Researcher: An arginine on a helix marks this site on DNA polymerase III subunit chi from Ectothiorhodospiraceae. The binder is a nanobody, numbered sequentially along its chain.

Target: MAQTPRIDFYVLTTVAAAARELFCCRLTEKAYRQGYRVFILTGDKALTQALDLQLWTFRAGSFVPHATLGQADDEPVVLGEQPPRLAVDLLINLAAHCPNHWQRLSRIAEIVTQQPESLELARERFRCYRNDGAQPTYHRLAPP

Starting nanobody: EVQLVESGGGLVQAGGSLRLSCVASGISKLSAFSAWYRQPPGNERDWVATIIDGFPYRADSVKGRFTVSRDNAKNTLYLQMNSLEPEDTATYYCWDFMYRIWGQGTLVTVSS

Computed backbone of the complex, before any changes:
Amino acid sequence: MAQTPRIDFYVLTTVAAAARELFCCRLTEKAYRQGYRVFILTGDKALTQALDLQLWTFRAGSFVPHATLGQADDEPVVLGEQPPRLAVDLLINLAAHCPNHWQRLSRIAEIVTQQPESLELARERFRCYRNDGAQPTYHRLAPP
Amino acid sequence: EVQLVESGGGLVQAGGSLRLSCVASGISKLSAFSAWYRQPPGNERDWVATIIDGFPYRADSVKGRFTVSRDNAKNTLYLQMNSLEPEDTATYYCWDFMYRIWGQGTLVTVSS
Repeated sequence: MAQTPRIDFYVLTTVAAAARELFCCRLTEKAYRQGYRVFILTGDKALTQALDLQLWTFRAGSFVPHATLGQADDEPVVLGEQPPRLAVDLLINLAAHCPNHWQRLSRIAEIVTQQPESLELARERFRCYRNDGAQPTYHRLAPP
Repeated sequence: EVQLVESGGGLVQAGGSLRLSCVASGISKLSAFSAWYRQPPGNERDWVATIIDGFPYRADSVKGRFTVSRDNAKNTLYLQMNSLEPEDTATYYCWDFMYRIWGQGTLVTVSS
């Protein structure tokens, strides 16, 4: 039986980049509480550093143990600019393109805003997944 | 080879109204995820409104004045623009999530 990842595009109805980062933190916390190993693919060192801090501070009372790639890769949540070599239960893709070797992942979350560049890049990623036989879906979200 | 075709633009006095239309060419249908953007002269393209599964969303700058809607029977996306202001002057573009290209645009000019 061919196995393809479950791929969900979460469409935020705002142009604010900060909403994307906040949703990433909330989704990560939810997945962590459910026992998932989560990788956040940032594609960008500045974004890795920002999210590394934001995971401690985005919500009063939050506790999401995490590390950047190459430090403590055994944490339940890992952030990095390049796709992980280790097995993860959920990859959250904040990078511009489909992750290398995405076909081997179990589950991918994509986060999209109404910024024109965000929508154009998300459309290209959606096509990338679909052209290789996956069936990505999108979900509308109200603003927080 | 789907093309998006915008229409309904033109010159209008401040306070006036226009309705823009967008259709997909051929036998293709617009997806449930479509949007309007605008590009003022000499400026970047800005988000105006999005409709997803029949639920409309609008930028703060156009709330209360613009309404996005979809007629599935006519395969047409609409933008109803009321209480137009000179700042609304722009080329308006249709966008659809399942198709690669922007529409060609329709120019709206609002005079004072």

What kind of evidence do we have?

Modeller: Every structure and verdict comes from computation, with no affinity measured. Each variant is compared with the baseline, the best design so far.

Researcher: The nanobody's F55, in CDR2, rests against the target's R140. What does F55S do?

Modeller: It is predicted to be severely damaging, and no reliable pose emerges. Serine probably cannot replace a flat ring lying against arginine.

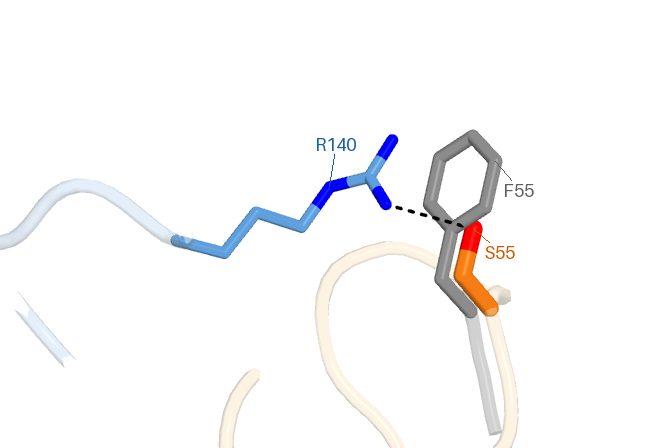
F55S beside R140, with the old side chain gray, the new one orange and target residues blue. The close-ups each come from a single predicted structure, whose polar contacts are dashed; the text counts only contacts that most of the models share.

Researcher: In CDR1, F33 touches the target's V11 and Y138. What about F33W?

Modeller: Predicted binding is improved, so this becomes the baseline. Tryptophan keeps those contacts and reaches the target's L119, suggesting that its larger ring fills the hydrophobic patch better.

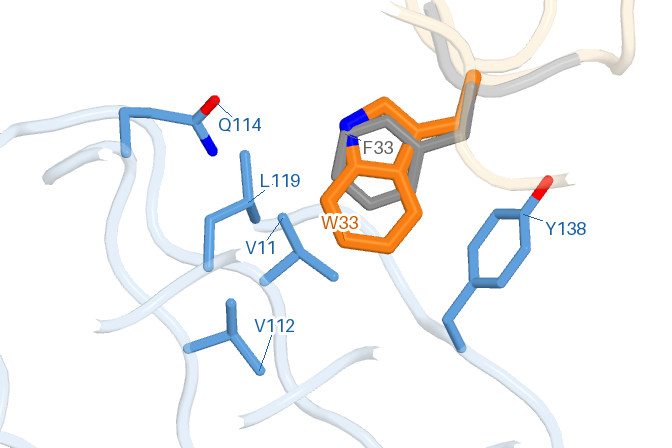
F33W with target residues V11, L119 and Y138.

Researcher: W33 now spans that patch. And W33I?

Modeller: The variant is predicted to bind far worse and has no dependable pose. Isoleucine is hydrophobic too, but presumably lacks the reach and flat surface.

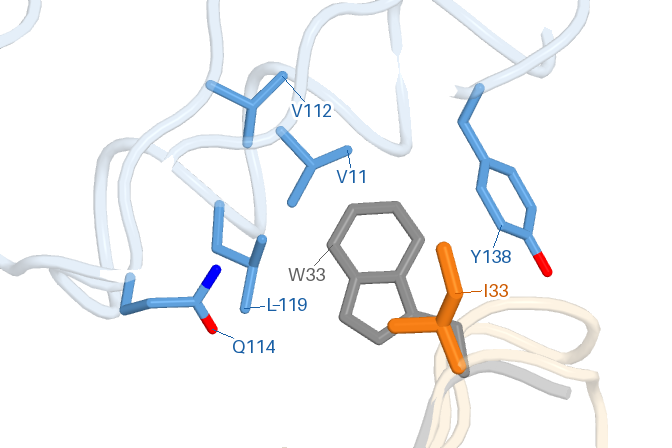
W33I laid onto the earlier pose, near target residues V11, L119 and Y138.

Researcher: CDR2's I52 sits against the target's V11 and R140. How does I52K fare?

Modeller: It is predicted to destabilize the complex greatly, leaving the placement uncertain. Lysine would likely put a positive charge beside both a nonpolar valine and a positive arginine.

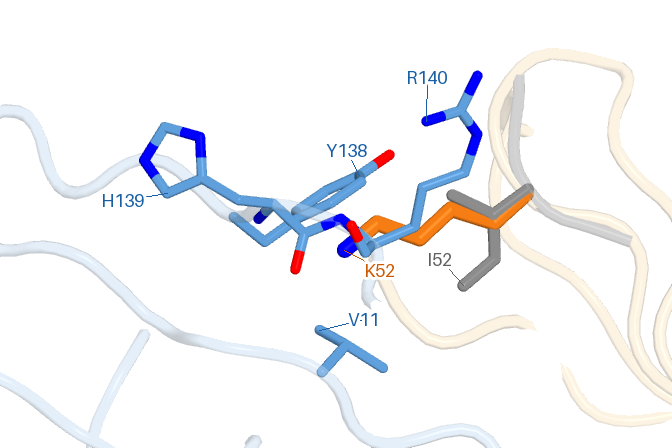
I52K laid onto the earlier pose, near target residues V11, Y138 and R140.

Researcher: F55 still touches the target's R140. What happens to F55S with W33 present?

Modeller: It is predicted to bind more weakly, though the drop is less severe than before. Serine forms a hydrogen bond to R140, which apparently does not repay the lost ring packing.

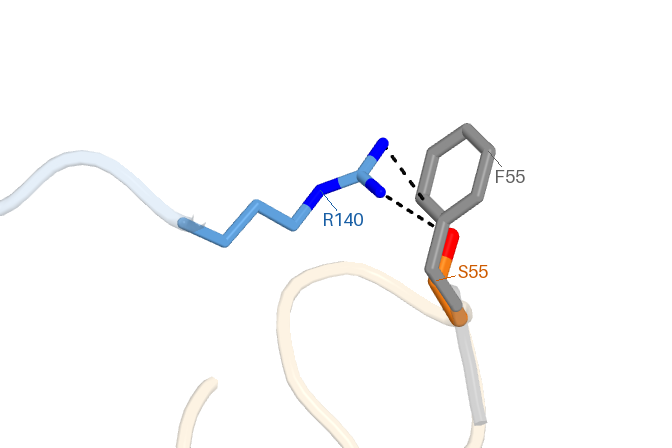
F55S beside the target's R140.

Researcher: Y57, also in CDR2, contacts the target's T13 and R140. What about Y57S?

Modeller: Predicted binding is essentially unchanged, and the baseline stays. Serine keeps T13 but loses R140, so this ring seems dispensable.

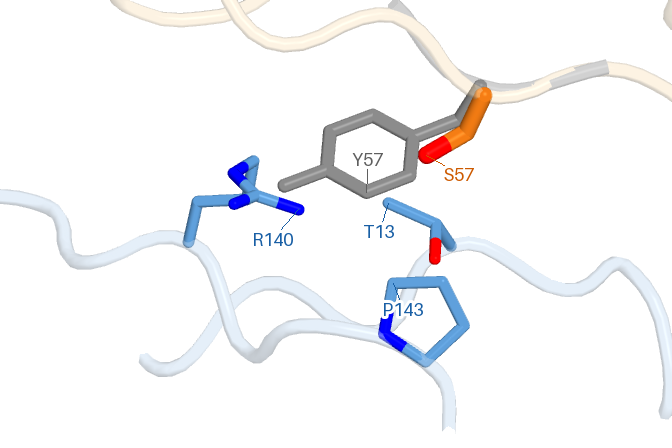
Y57S with target residues T13 and R140.

Researcher: In the baseline, CDR3's R100 only grazes the target's helix arginine, R123. What does R100G bring?

Modeller: The replacement is predicted to be advantageous and is carried forward. Glycine hardly touches R123 either, but the nanobody's F97 and M98 gain backbone hydrogen bonds to it. D96 loses its own, and the framework's W102 stops packing against the target's E120. Removing a positive charge near R123, or freeing the loop, may explain the gain.

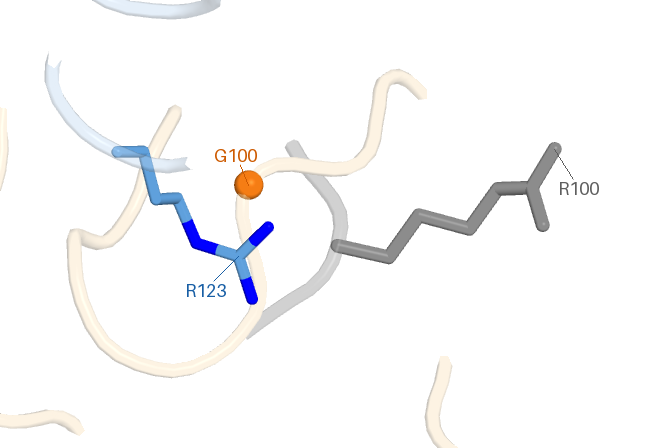
R100G near the target's R123.

Researcher: W95, in CDR3, leans on the target's L119. And W95P?

Modeller: Predicted binding is sharply reduced, with no trustworthy pose. Proline removes the aromatic surface and a backbone hydrogen bond donor, so it may distort the base of the loop.

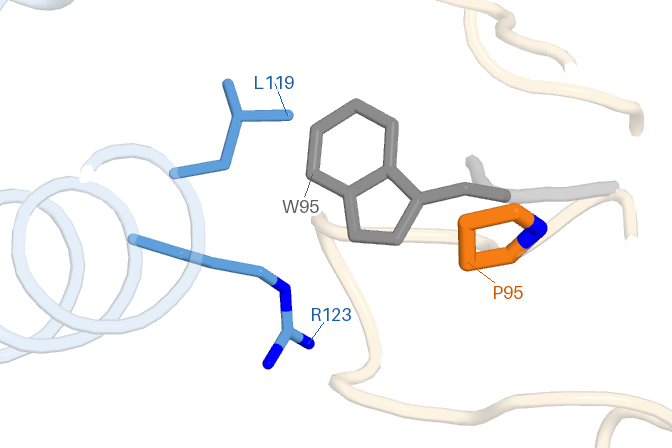
W95P laid onto the earlier pose, near target residues L119 and R123.

Researcher: CDR3's M98 hydrogen bonds to the target's R123 through its backbone. How about M98L?

Modeller: It is predicted to be tolerated, without displacing the baseline. The bond persists, as expected for a contact that does not use the side chain.

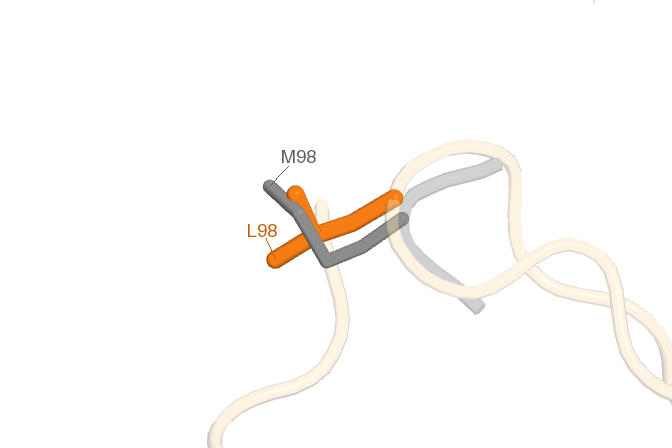
M98L, with no target residue close enough to be drawn.

Researcher: Back at F55, against the target's R140, what does F55Y do?

Modeller: Predicted binding stays about level, so phenylalanine remains. Tyrosine keeps the packing and adds a hydrogen bond to R140. Elsewhere, W95 gains one to the target's E120, while I52 loses contact with the target's Y138. The shared ring seems to matter more than the hydroxyl.

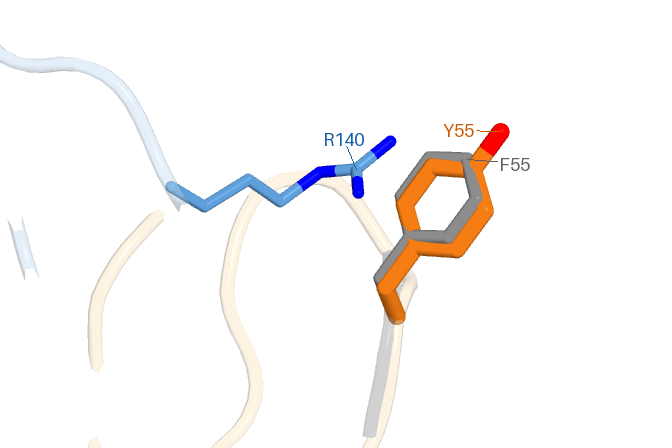
F55Y beside the target's R140.

Researcher: CDR3's F97 touches the target's R123, F126 and Y138, and its backbone bonds to R123. What about F97E?

Modeller: This variant is predicted to bind much more weakly. Glutamate retains only F126, and Y99 loses its backbone bond to R123, although W102 packs against E120 again. Even beside arginine, a negative charge seems a poor substitute for the ring.

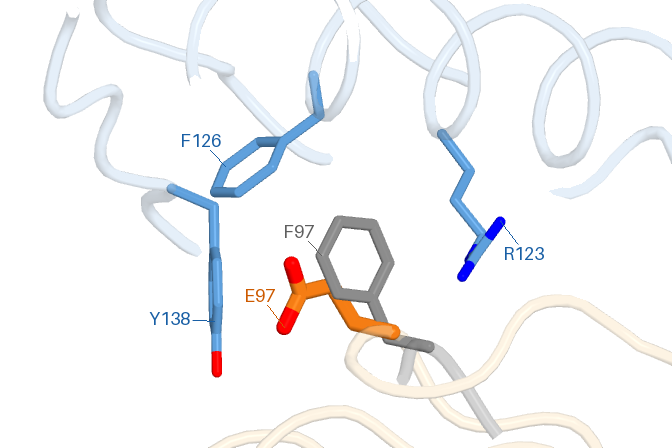
F97E with target residues R123, F126 and Y138.

Researcher: And F97V, at that same spot?

Modeller: It too is predicted to be highly damaging. Valine touches the target's L119 and R123 but loses F126, Y138 and the backbone bond. The nanobody's M98 also loses its bond to R123, Y37 its packing on L119, and T50 its packing on the target's Q114. Valine is probably too small to seat the loop properly.

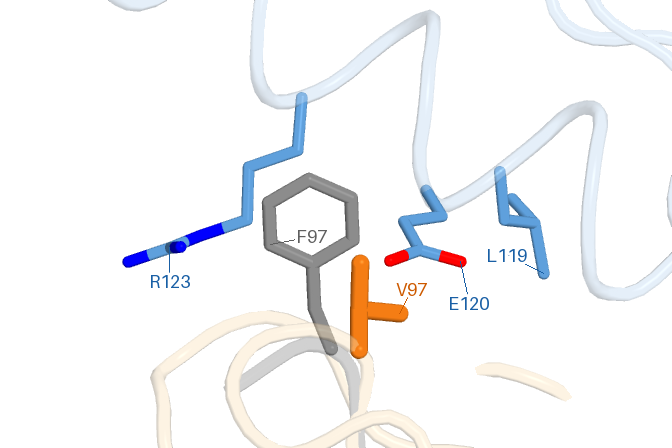
F97V near target residues L119, E120 and R123, with the old binder laid onto the new pose.

Researcher: What if a ring stays among those neighbors, with F97Y?

Modeller: The prediction is again far worse binding, and the pose is unreliable. With no contacts to inspect, I can only suggest that the hydroxyl lacks room or a polar partner.

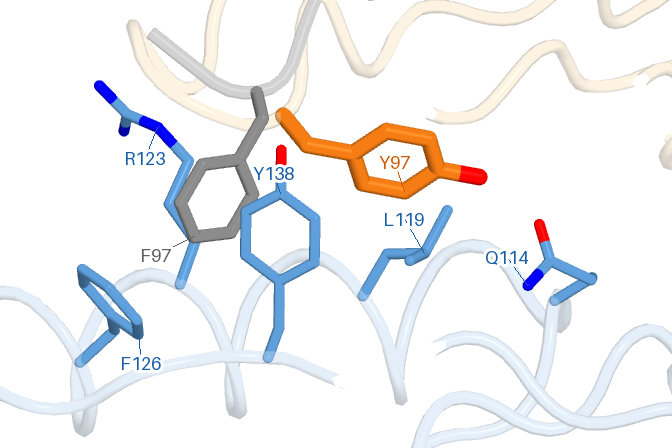
F97Y laid onto the earlier pose, near target residues R123, F126 and Y138.

Researcher: CDR2's D53 just brushes the target's Y138 and R140. How does D53S fare?

Modeller: Predicted binding hardly moves, and aspartate stays. Serine makes no steady target contact, so the charge appears to contribute little in this baseline.

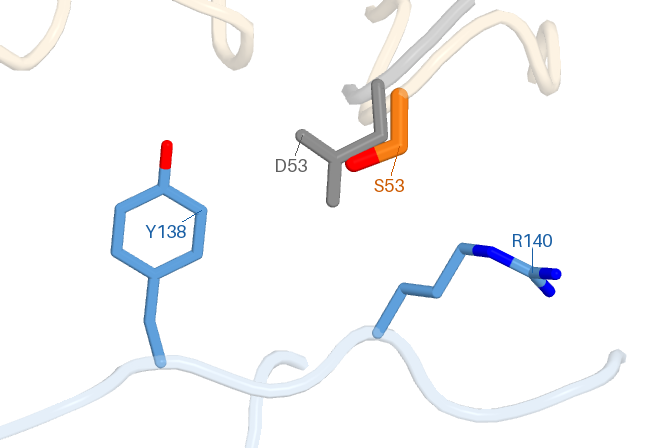
D53S near target residues Y138 and R140.

Researcher: W95 still rests on the target's L119. What about W95Y?

Modeller: It is predicted to bind more tightly and becomes the baseline. Tyrosine keeps L119, while W33 gains the target's V112, Y37 packs against Q114, and D53 hydrogen bonds to Y138. T50 loses its packing on Q114, and F97 its packing on Y138. The smaller ring may let its neighbors settle more favorably.

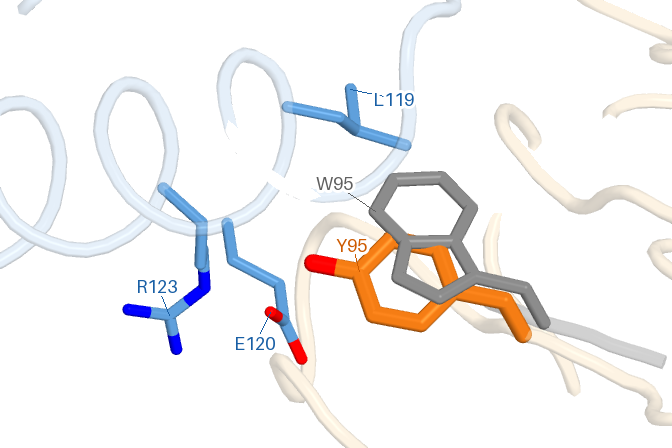
W95Y with target residues L119, E120 and R123.

Researcher: F55 continues to lie against the target's R140. And F55R?

Modeller: The replacement is predicted to destabilize the complex. Arginine still packs against R140, but brings like charges together, and repulsion plausibly adds to the cost of losing the ring.

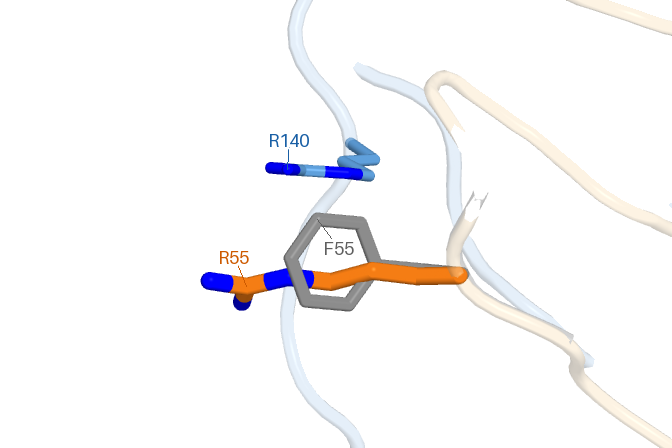
F55R beside the target's R140.

Researcher: CDR3's Y99 offers a backbone hydrogen bond to the target's R123. What does Y99R change?

Modeller: It is predicted to be neutral, leaving the baseline in place. The backbone bond survives, which suggests that the side chain matters little here.

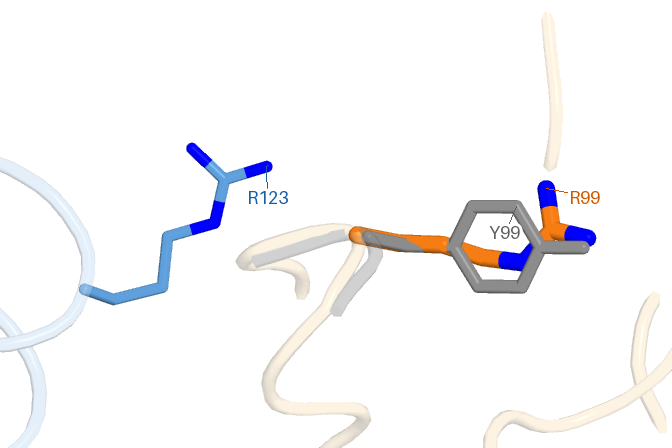
Y99R near the target's R123.

Researcher: Which design comes out best overall?

Modeller: The one carrying F33W/W95Y/R100G, which is predicted to bind far better than the start and has a confidently modelled interface.

Final nanobody: EVQLVESGGGLVQAGGSLRLSCVASGISKLSAWSAWYRQPPGNERDWVATIIDGFPYRADSVKGRFTVSRDNAKNTLYLQMNSLEPEDTATYYCYDFMYGIWGQGTLVTVSS

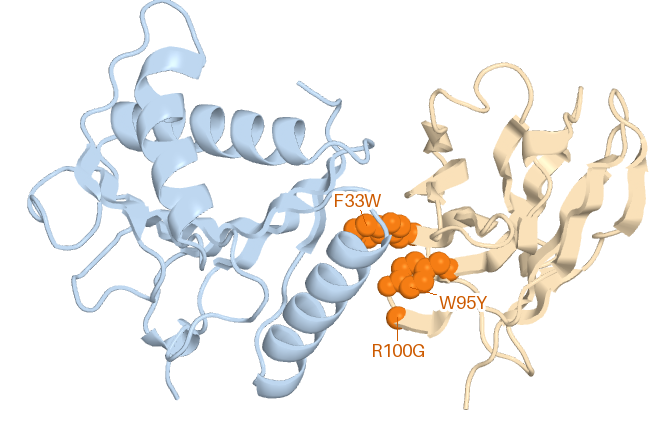
The final complex, with the target pale blue, the binder pale orange and the side chains that differ from the start as orange spheres.

Researcher: So what does this target want from a binder?

Modeller: The predictions favor aromatic rings fitted to particular spots. On the nanobody, that means tryptophan at 33 against the target's V11, V112 and Y138, tyrosine at 95 against L119, and phenylalanine at 97 against R123 and F126. Position 55 suits phenylalanine or tyrosine against R140, with isoleucine nearby at 52.

The CDR3 backbone hydrogen bonds to R123, with glycine favored over arginine at 100. The nanobody's Y37, W47 and T50 meet the target's Q114, and W102 meets E120, though these positions are untested. Positions 53, 57, 98 and 99 each accept the replacement tried.

The predictions argue against positive charge at 52 or 55, smaller nonaromatic side chains at 33, 55 or 97, proline at 95, and even an added hydroxyl at 97.